The target was a glycosyltransferase family 2 protein from a Poribacteria bacterium, possibly a single domain of it. Its site centred on a helix with exposed hydrophobic side chains, bordered by loops and short stretches of strand.

Target sequence: MIPVDVLTVLGPGRTIREPVLSALKNQGDVALEHYVIKGPLRLPREGRFDAIVRARNRAKQLGTAHYAMFLDDDIVLPPRGIEKLVLALIFNPRYAAIGIDYQGLAQPSSWAVHVAMRAVLFIRPILERIHFRTEPGTCECLCCCEDIRRMGYCIDYLPGLRAEHLKWL

Starting binder, a helical miniprotein of 72 residues: MSIQDNLKALIAESDSLEDLLKQIKKVFDKLSEEDKEAYKKEKKEQYKNVKPDTPGLEFEKKILKAVIKILK

Co-folded model of the target and the binder:
């Protein structure tokens, strides 16, 4: 079984949705260690993305497995989703990370400028070199994709795989 | 379609690792010797930065041994 650390940041007052937990039981030949942390409260005068940036930088330090996955509390993974992401990184040595599309953005002929961090698998040696950040008008996900590509690595969605983004609140 | 795009599609569609390796062999059998050597070089470089006792590395090495046999 392939060790994978699953990293979930919860916003204030949130819990992980039960369908998300149920889906994690069907991820193939992977041994998951699930780390759940409460994200920090937004500080006075903080921008829109500053709290999530702090949370992601704390979360990436959890666990020791070669593969680390960010998974939000409202993303239902397809069967064998994590296993397939691991295999994608193993067979594609230029990739630092690979995500699962939940919005229908991944297309065979389209550029994925922005891979969302709601469901994305990293190799940990590269994740350790990344500092999550934000810029005016730019989310932490886009900044991360830019920094990965500036390091000479690739990041994209795994085409043909789709996760469900739960809308129930 | 690039080799990377081909591999991603095969992985996404796969029903098992065994079937995936059979399909990947077909892709790799079409590579030139130059492309095979470039792939091997990239894989070796990837390992230079990984600690030998990293959890999960044993499984990755098992898969890579199978790939190296395909690339011969």
């Amino acid at each position: 079984m392939i060790p994978v650390d699953v990293l979930t940041v919860l916003g204030p007052g949130r819990t992980i949705r039960e369908p998300v937990l149920s889906a994690l039981k069907n991820q193939g030949d992977v041994a998951l260690e699930h780390y759940v942390i409460k994200g920090p409260l937004r500080l006075p005068r903080e921008g829109r993305f500053d709290a999530i940036v702090r949370a992601r930088n704390r979360a990436k330090q959890l666990g020791t497995a070669h593969y680390a996955m960010f998974l939000d509390d409202d993303i239902v993974l397809p069967p064998r989703g994590i296993e397939k992401l691991v295999l994608a990184l193993i067979f594609n040595p230029r990739y630092a990370a690979i995500g699962i599309d939940y919005q229908g953005l991944a297309q065979p002929s389209s550029w994925a400028v922005h891979v969302a961090m709601r469901a994305v698998l990293f190799i940990r040696p590269i994740l350790e070199r990344i500092h999550f950040r934000t810029e005016p008008g730019t989310c932490e996900c886009l900044c991360c994709c830019e920094d990965i590509r500036r390091m000479g690595y690739c990041i994209d969605y795994l085409p043909g795989l789709r996760a469900e983004h739960l809308k129930w609140l | 379609m690039s080799i990377q795009d081909n591999l991603k599609a095969l992985i996404a569609e796969s029903d098992s690792l065994e079937d995936l390796l059979k399909q990947i062999k077909k892709v790799f059998d079409k590579l030139s010797e130059e492309d095979k050597e470039a792939y091997k070089k990239e894989k070796k470089e990837q390992y230079k930065n990984v600690k030998p006792d990293t959890p999960g590395l044993e499984f990755e090495k098992k898969i890579l041994k199978a790939v190296i046999k395909i690339l011969k």

On the target, the helix presented Lys84, Leu87, Ala88, Ile90 and Phe91. Around it lay Arg80, Pro93, Tyr95 and the loop from Leu158 to Leu161, with Ile2, Pro3, His66 and Tyr67 on another flank. All structures and binding effects were computed, and none was measured. Each design was built from the template, the best binder so far, and compared with it.

## Design 1: position 39

Y39F was predicted to strengthen binding, and this design became the template. In the binder's third helix, Tyr39 had hydrogen-bonded to the backbone of target Phe91 and rested against Pro93. Phenylalanine, lacking the hydroxyl, kept no lasting contact. However, binder Lys43 took over the bond to Phe91, and binder Gln46 gained one to the backbone of target Ile90. Perhaps these neighbours suited the end of the target helix better.

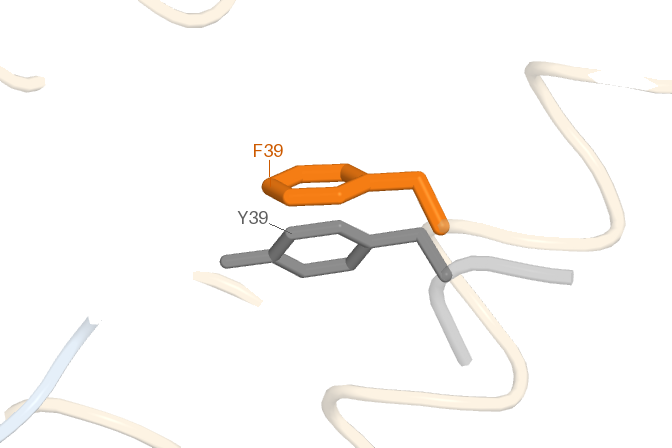
Y39F, with the old binder laid onto the new pose and the old side chain gray and the new orange; target residues, blue in close-ups, are too distant to appear here. Only one of the repeated predictions is pictured each time, with dashes for its possible hydrogen bonds; some don't hold up in repeat predictions, and the text doesn't count them.

## Design 2: positions 8, 15 and 46

Together, K8A, D15L and Q46M were predicted to destabilize the complex severely, and no reliable binding mode emerged. Binder Lys8 had hydrogen-bonded to target Tyr95, and binder Gln46 to the backbone of Ile90, while Asp15 had only grazed target Arg80. Neither alanine nor methionine can make those side-chain bonds, although the blame could not be divided.

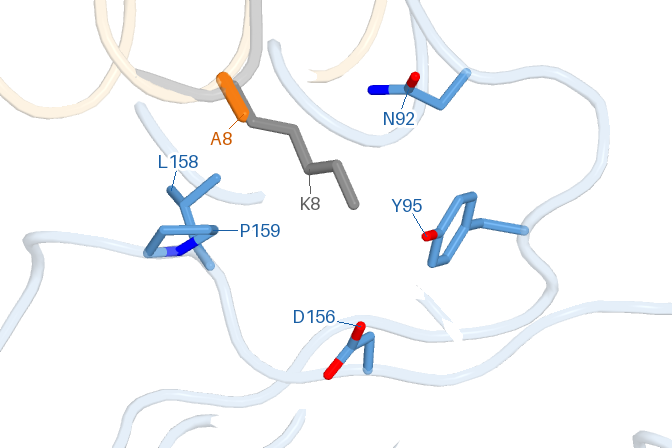
K8A beside target Asn92, Tyr95, Asp156, Leu158 and Pro159.

## Design 3: positions 11, 14 and 15

I11Q, S14Q and D15Y were predicted to weaken binding greatly, leaving the binder without a credible placement. In the first helix, binder Ile11 had nestled among target Lys84, Leu87, Ala88 and Phe91, and Ser14 in the following loop had hydrogen-bonded to Arg80 and Lys84. A polar amide in that greasy patch was a plausible culprit, but it was not tested alone.

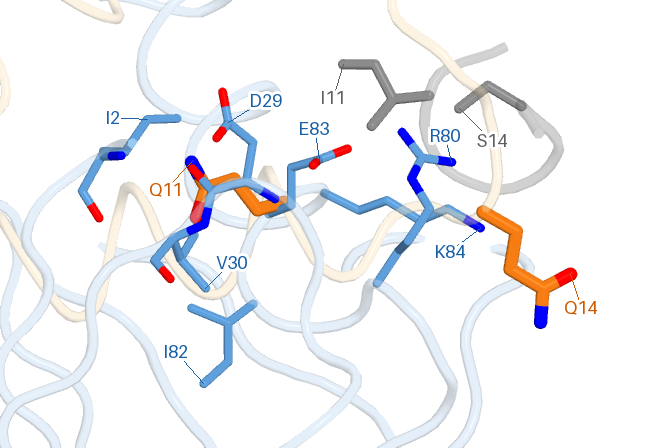
I11Q and S14Q, laid onto the template's pose, near target Arg80, Glu83 and Lys84.

## Design 4: positions 12, 15 and 54

A12V, D15E and T54N were predicted to stabilize the complex substantially, and all were carried forward. Binder Ala12 had touched target Gly160; valine also reached Leu158 and Leu161, while keeping the backbone hydrogen bond to Lys84. Binder Glu15 and Asn54 merely brushed target Arg80 and His66, respectively. Fuller hydrophobic packing at position 12 seemed the likeliest explanation, though no design isolated it.

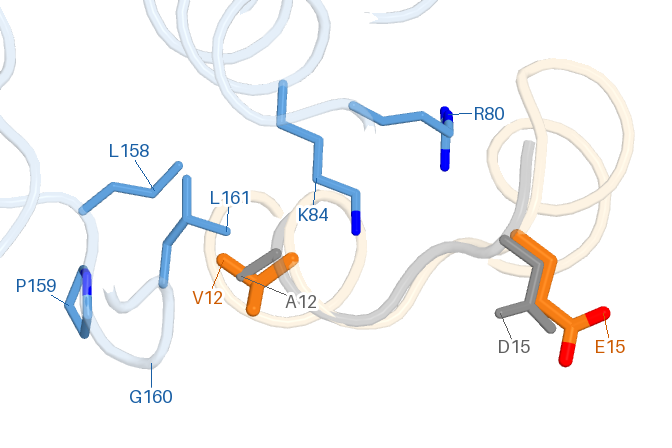
A12V and D15E with target Arg80, Lys84 and the Leu158 to Leu161 loop.

## Design 5: positions 15, 17 and 60

Binding was predicted to weaken with E15F, L17M and E60S. Binder Phe15 stayed peripheral, Met17 settled against target Leu87, and Ser60 added a hydrogen bond to target Tyr67 while still touching Ile90. Binder Leu7, however, lost target Phe91. The contacts did not clearly explain the result, and the template stayed.

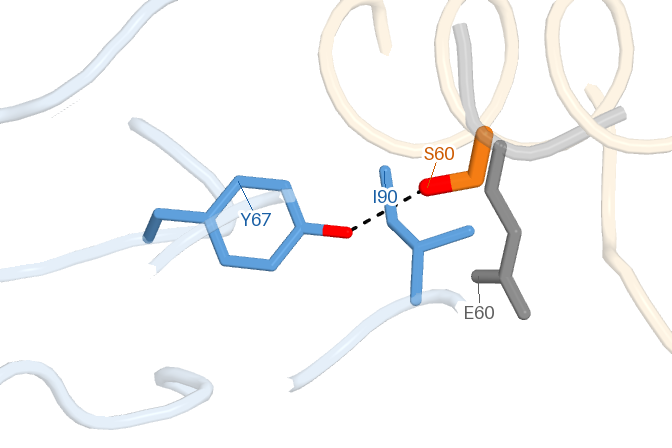
E60S with target Tyr67 and Ile90.

## Design 6: position 8

K8S was predicted to leave binding essentially unchanged and was not adopted. Serine gave up the lysine's hydrogen bond to target Tyr95 and only skimmed Leu158 and Pro159. Meanwhile, binder Gln4 formed hydrogen bonds with target Asn92 and the Phe91 backbone, possibly compensating. Lysine thus appeared replaceable here.

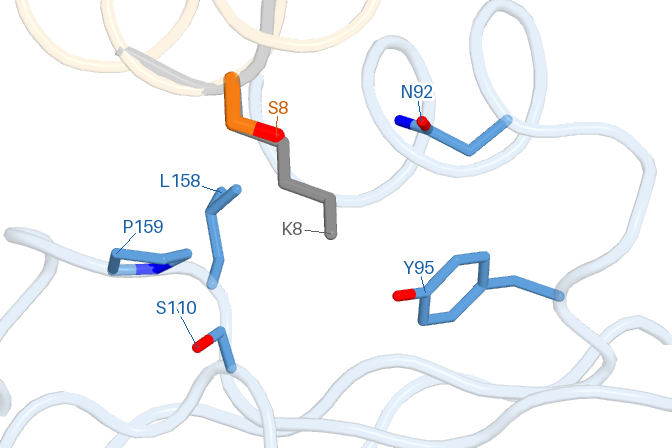
K8S near target Asn92, Tyr95, Leu158 and Pro159.

## Design 7: positions 7, 15 and 59

The combination of L7V, E15S and F59Y was predicted to strengthen binding and gave the next template. Binder Val7 kept the leucine's contact with target Phe91, and Ser15 remained marginal beside Arg80. In the fourth helix, Tyr59 held on to target Ile2 and Ile90 but gave up Val86 and Leu87. Binder Ile11 also lost Phe91, so the contacts offered no evident reason for the gain.

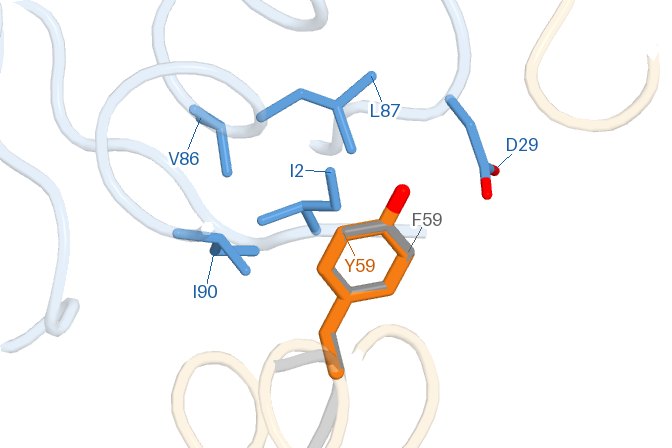
F59Y among target Ile2, Asp29, Val86, Leu87 and Ile90.

## Design 8: position 11

I11K alone was predicted to destabilize the complex drastically, with no dependable arrangement of the chains. Binder Ile11 had lain against target Lys84, Leu87 and Ala88. Lysine would bring a positive charge into a largely nonpolar patch, next to another lysine. Along with the design containing I11Q, this suggested that the position needed a hydrophobic side chain.

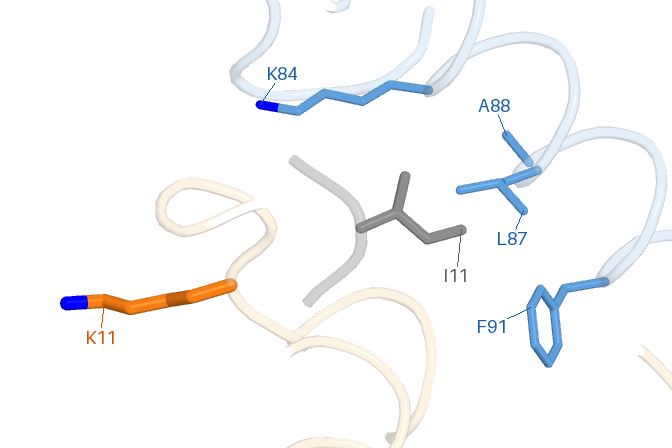
I11K, laid onto the template's pose, against target Lys84, Leu87, Ala88 and Phe91.

## Design 9: position 57

Weaker binding was predicted for L57N. Leu57, in the binder's fourth helix, had leaned on target His66, which asparagine hardly reached. Binder Asn54 moved against the histidine, but apparently could not replace the leucine's nonpolar cover of the ring.

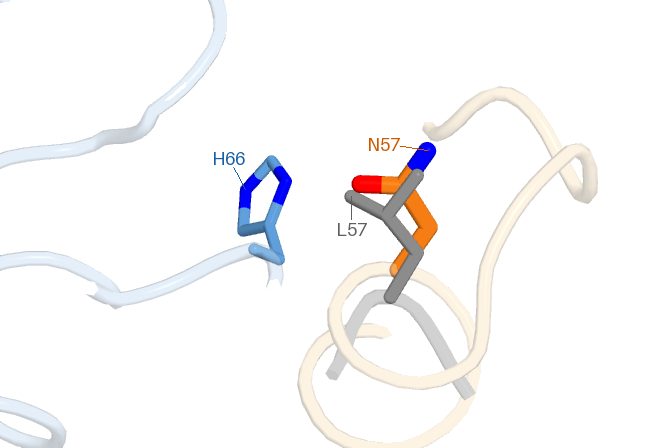
L57N beside target His66.

## Design 10: position 67

V67F was predicted to destabilize the complex. The new ring touched target Phe91, as the binder's valine had, but binder Ile24 lost Phe91 and Ile63 lost target Leu87. The larger side chain probably crowded its neighbours away from the target helix.

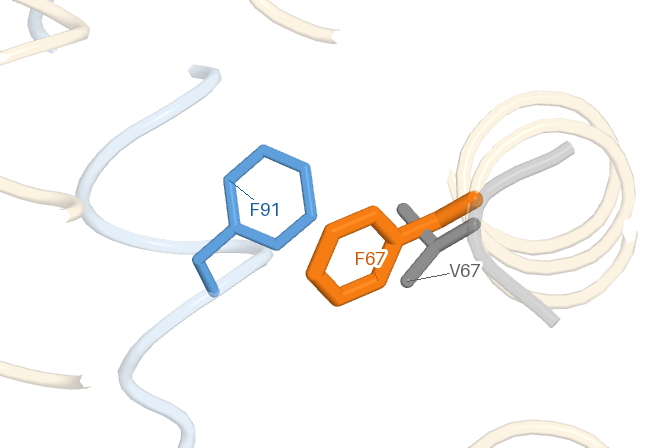
V67F against target Phe91.

## Design 11: positions 7, 46 and 64

A large weakening of binding was predicted for V7I, Q46N and L64A. Binder Ile7 still met target Phe91. The shorter Asn46 touched Pro93 but no longer hydrogen-bonded to the Ile90 backbone, and Ala64 lost the leucine's contact with that same target isoleucine. Loosening the hold on Ile90 from both positions may have caused the drop.

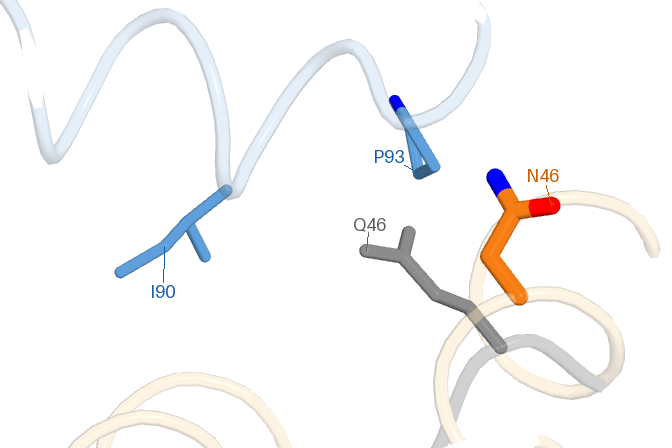
Q46N with target Ile90 and Pro93.

## Design 12: positions 14, 57 and 60

S14E, L57S and E60I were predicted to destabilize the complex markedly. Binder Glu14 kept the backbone hydrogen bond to target Arg80 but lost the serine's side-chain bond, despite its complementary charge. Ser57 let go of target His66, and Ile60 moved from Ile90 to His66 and Tyr67. Any of these could have contributed, and a new bond from binder Asn54 to His66 did not rescue the design.

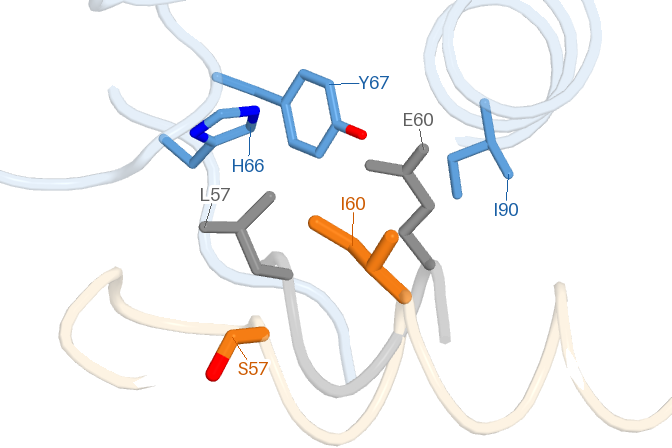
E60I and L57S near target His66, Tyr67 and Ile90.

## Design 13: positions 16, 57 and 60

With S16T, L57A and E60T, binding was predicted to weaken sharply. Binder Thr16, like the serine, scarcely met target Arg80. Thr60 gained a hydrogen bond to target Tyr67, and binder Asn54 gained one to His66, but Ala57 lost the histidine. This fitted the view that added polar contacts could not stand in for Leu57, without proving it.

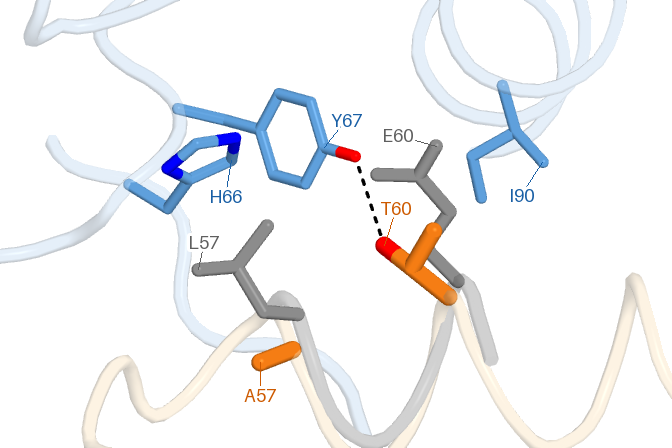
E60T and L57A with target His66, Tyr67 and Ile90.

## Design 14: positions 46, 59 and 63

Q46N, Y59F and I63V were predicted to weaken binding. Binder Phe59 recovered target Val86 and Leu87, and Val63 kept the isoleucine's partners, Leu87, Ile90 and Phe91. Asn46 again lacked the bond to the target's Ile90 backbone and now only brushed Pro93, making it a reasonable suspect among the mutations.

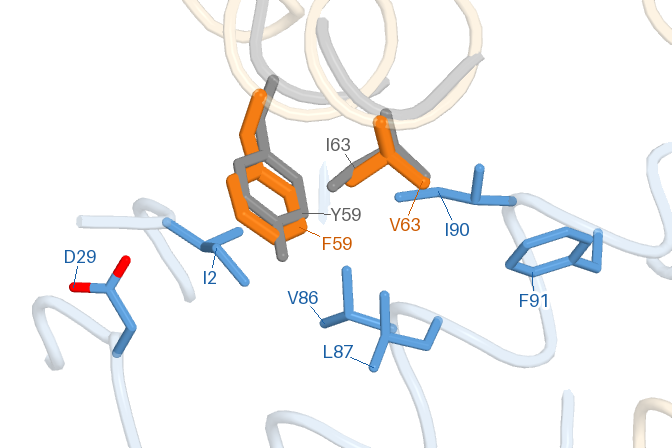
Y59F and I63V facing target Ile2, Val86, Leu87, Ile90 and Phe91.

## Design 15: position 46

On its own, Q46D was predicted to destabilize the complex. Aspartate stayed against target Pro93 but lost the hydrogen bond to the Ile90 backbone, and binder Pro55, Tyr59 and Ile63 each shed a contact. Glutamine probably supplied both the reach and the donor needed for a backbone carbonyl. Asparagine is shorter, methionine has no donor, and aspartate falls short on both counts.

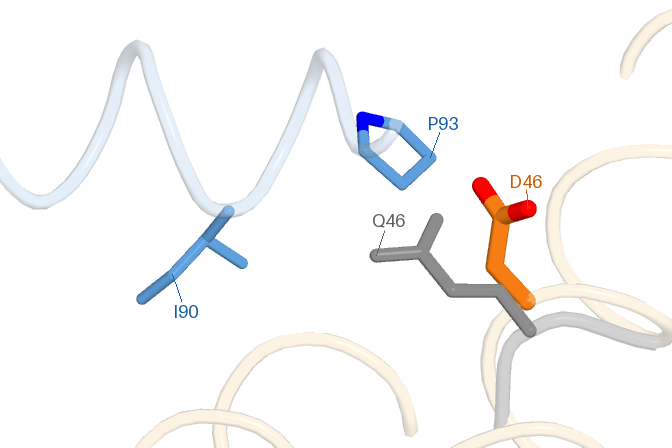
Q46D beside target Ile90 and Pro93.

## Design 16: positions 17, 54 and 60

L17M, N54F and E60L were predicted to weaken binding considerably. Binder Met17 met target Leu87, Phe54 lay against His66 and Ile90, and Leu60 kept the glutamate's contact with Ile90. Yet the binder settled in a different position, where its Gln46 lost the backbone bond and its Ile24 left target Phe91. The added hydrophobic bulk may have displaced a better fit.

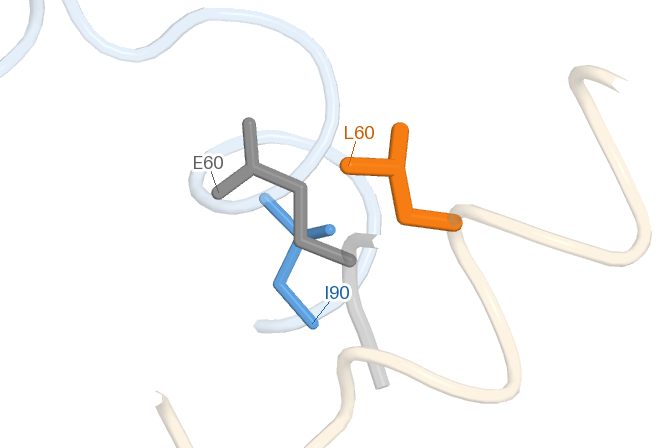
E60L beside target Ile90, with the old binder laid onto the new pose.

## Design 17: position 17

For L17W, the predicted stability of the complex stayed about level, and the template was retained. In the binder's second helix, leucine had only grazed target Arg80 and Leu87, whereas tryptophan rested on Leu87. This edge position seemed to have room for bulk but little to gain from it.

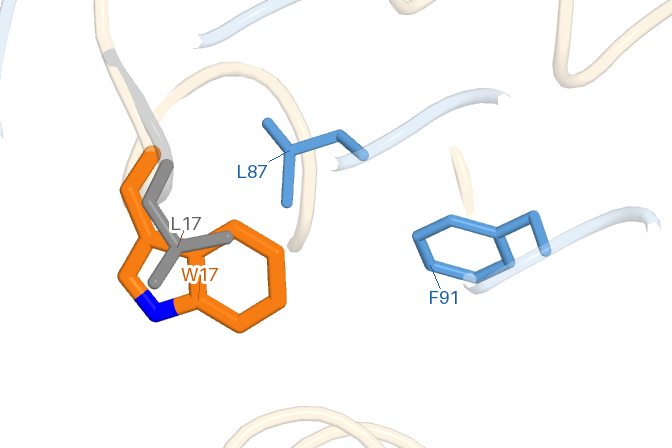
L17W near target Leu87 and Phe91.

## Design 18: positions 7, 14 and 17

V7Y, S14N and L17M were predicted to destabilize the complex strongly. Binder Tyr7 still touched target Phe91 and Met17 reached Leu87, but Asn14 kept only the backbone bond to Arg80. Binder Val12 lost target Leu161, and Ile63 lost Leu87. Crowding by tyrosine and the missing serine bond were both possible causes.

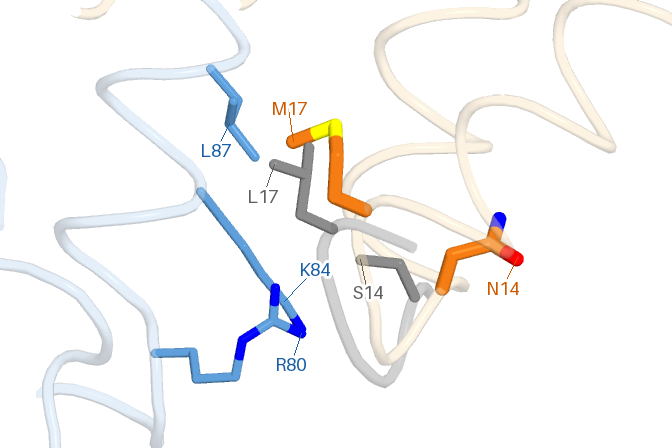
S14N and L17M with target Arg80, Lys84 and Leu87.

## What the target wants

Design 7 was the best overall, carrying L7V, A12V, D15S, Y39F, T54N and F59Y. It was predicted to bind far more strongly than the starting binder, through a confidently modelled interface.

Final sequence: MSIQDNVKALIVESSSLEDLLKQIKKVFDKLSEEDKEAFKKEKKEQYKNVKPDNPGLEYEKKILKAVIKILK

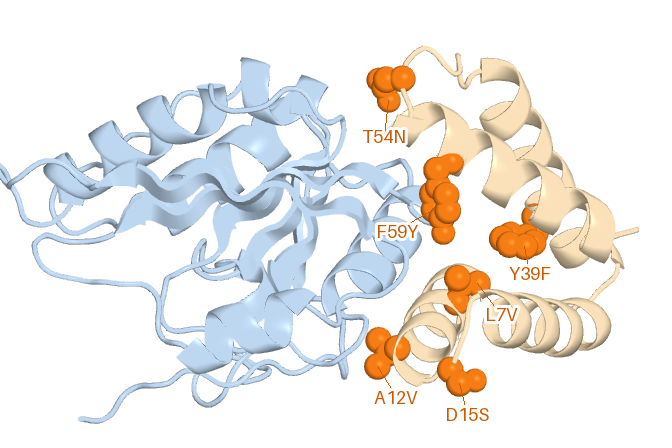
The final complex, with the target pale blue, the binder pale orange and side chains that differ from the start as orange spheres.

The predictions favored a close-fitting hydrophobic face against the target helix. Binder Val7, Ile24, Ile63 and Val67 surrounded target Phe91, while Tyr59, Glu60, Ile63 and Leu64 covered Ile90. Ile11 lay over target Leu87 and Ala88, and appeared to need nonpolar character. Leucine at binder position 57 suited target His66, and valine at 12, introduced with other mutations, filled the space beside the Leu158 to Leu161 loop.

Among the binder's polar residues, the predictions favored Gln46 reaching the target's Ile90 backbone, with Phe39 in place of tyrosine and Lys43 bonding to the Phe91 backbone. Ser14, bonded to target Arg80, and Glu60 also seemed worth keeping, although they were only ever replaced in combinations. Binder positions 8 and 17 each tolerated a very different side chain.

The predictions argued against charge at binder position 11, an aromatic ring at 67, small or polar residues at 57 and shorter side chains at 46. Extra hydrogen bonds to target His66 or Tyr67 did not rescue the designs that made them, so preserving the fit around target Leu87, Ile90 and Phe91 looked more useful than adding contacts at the rim.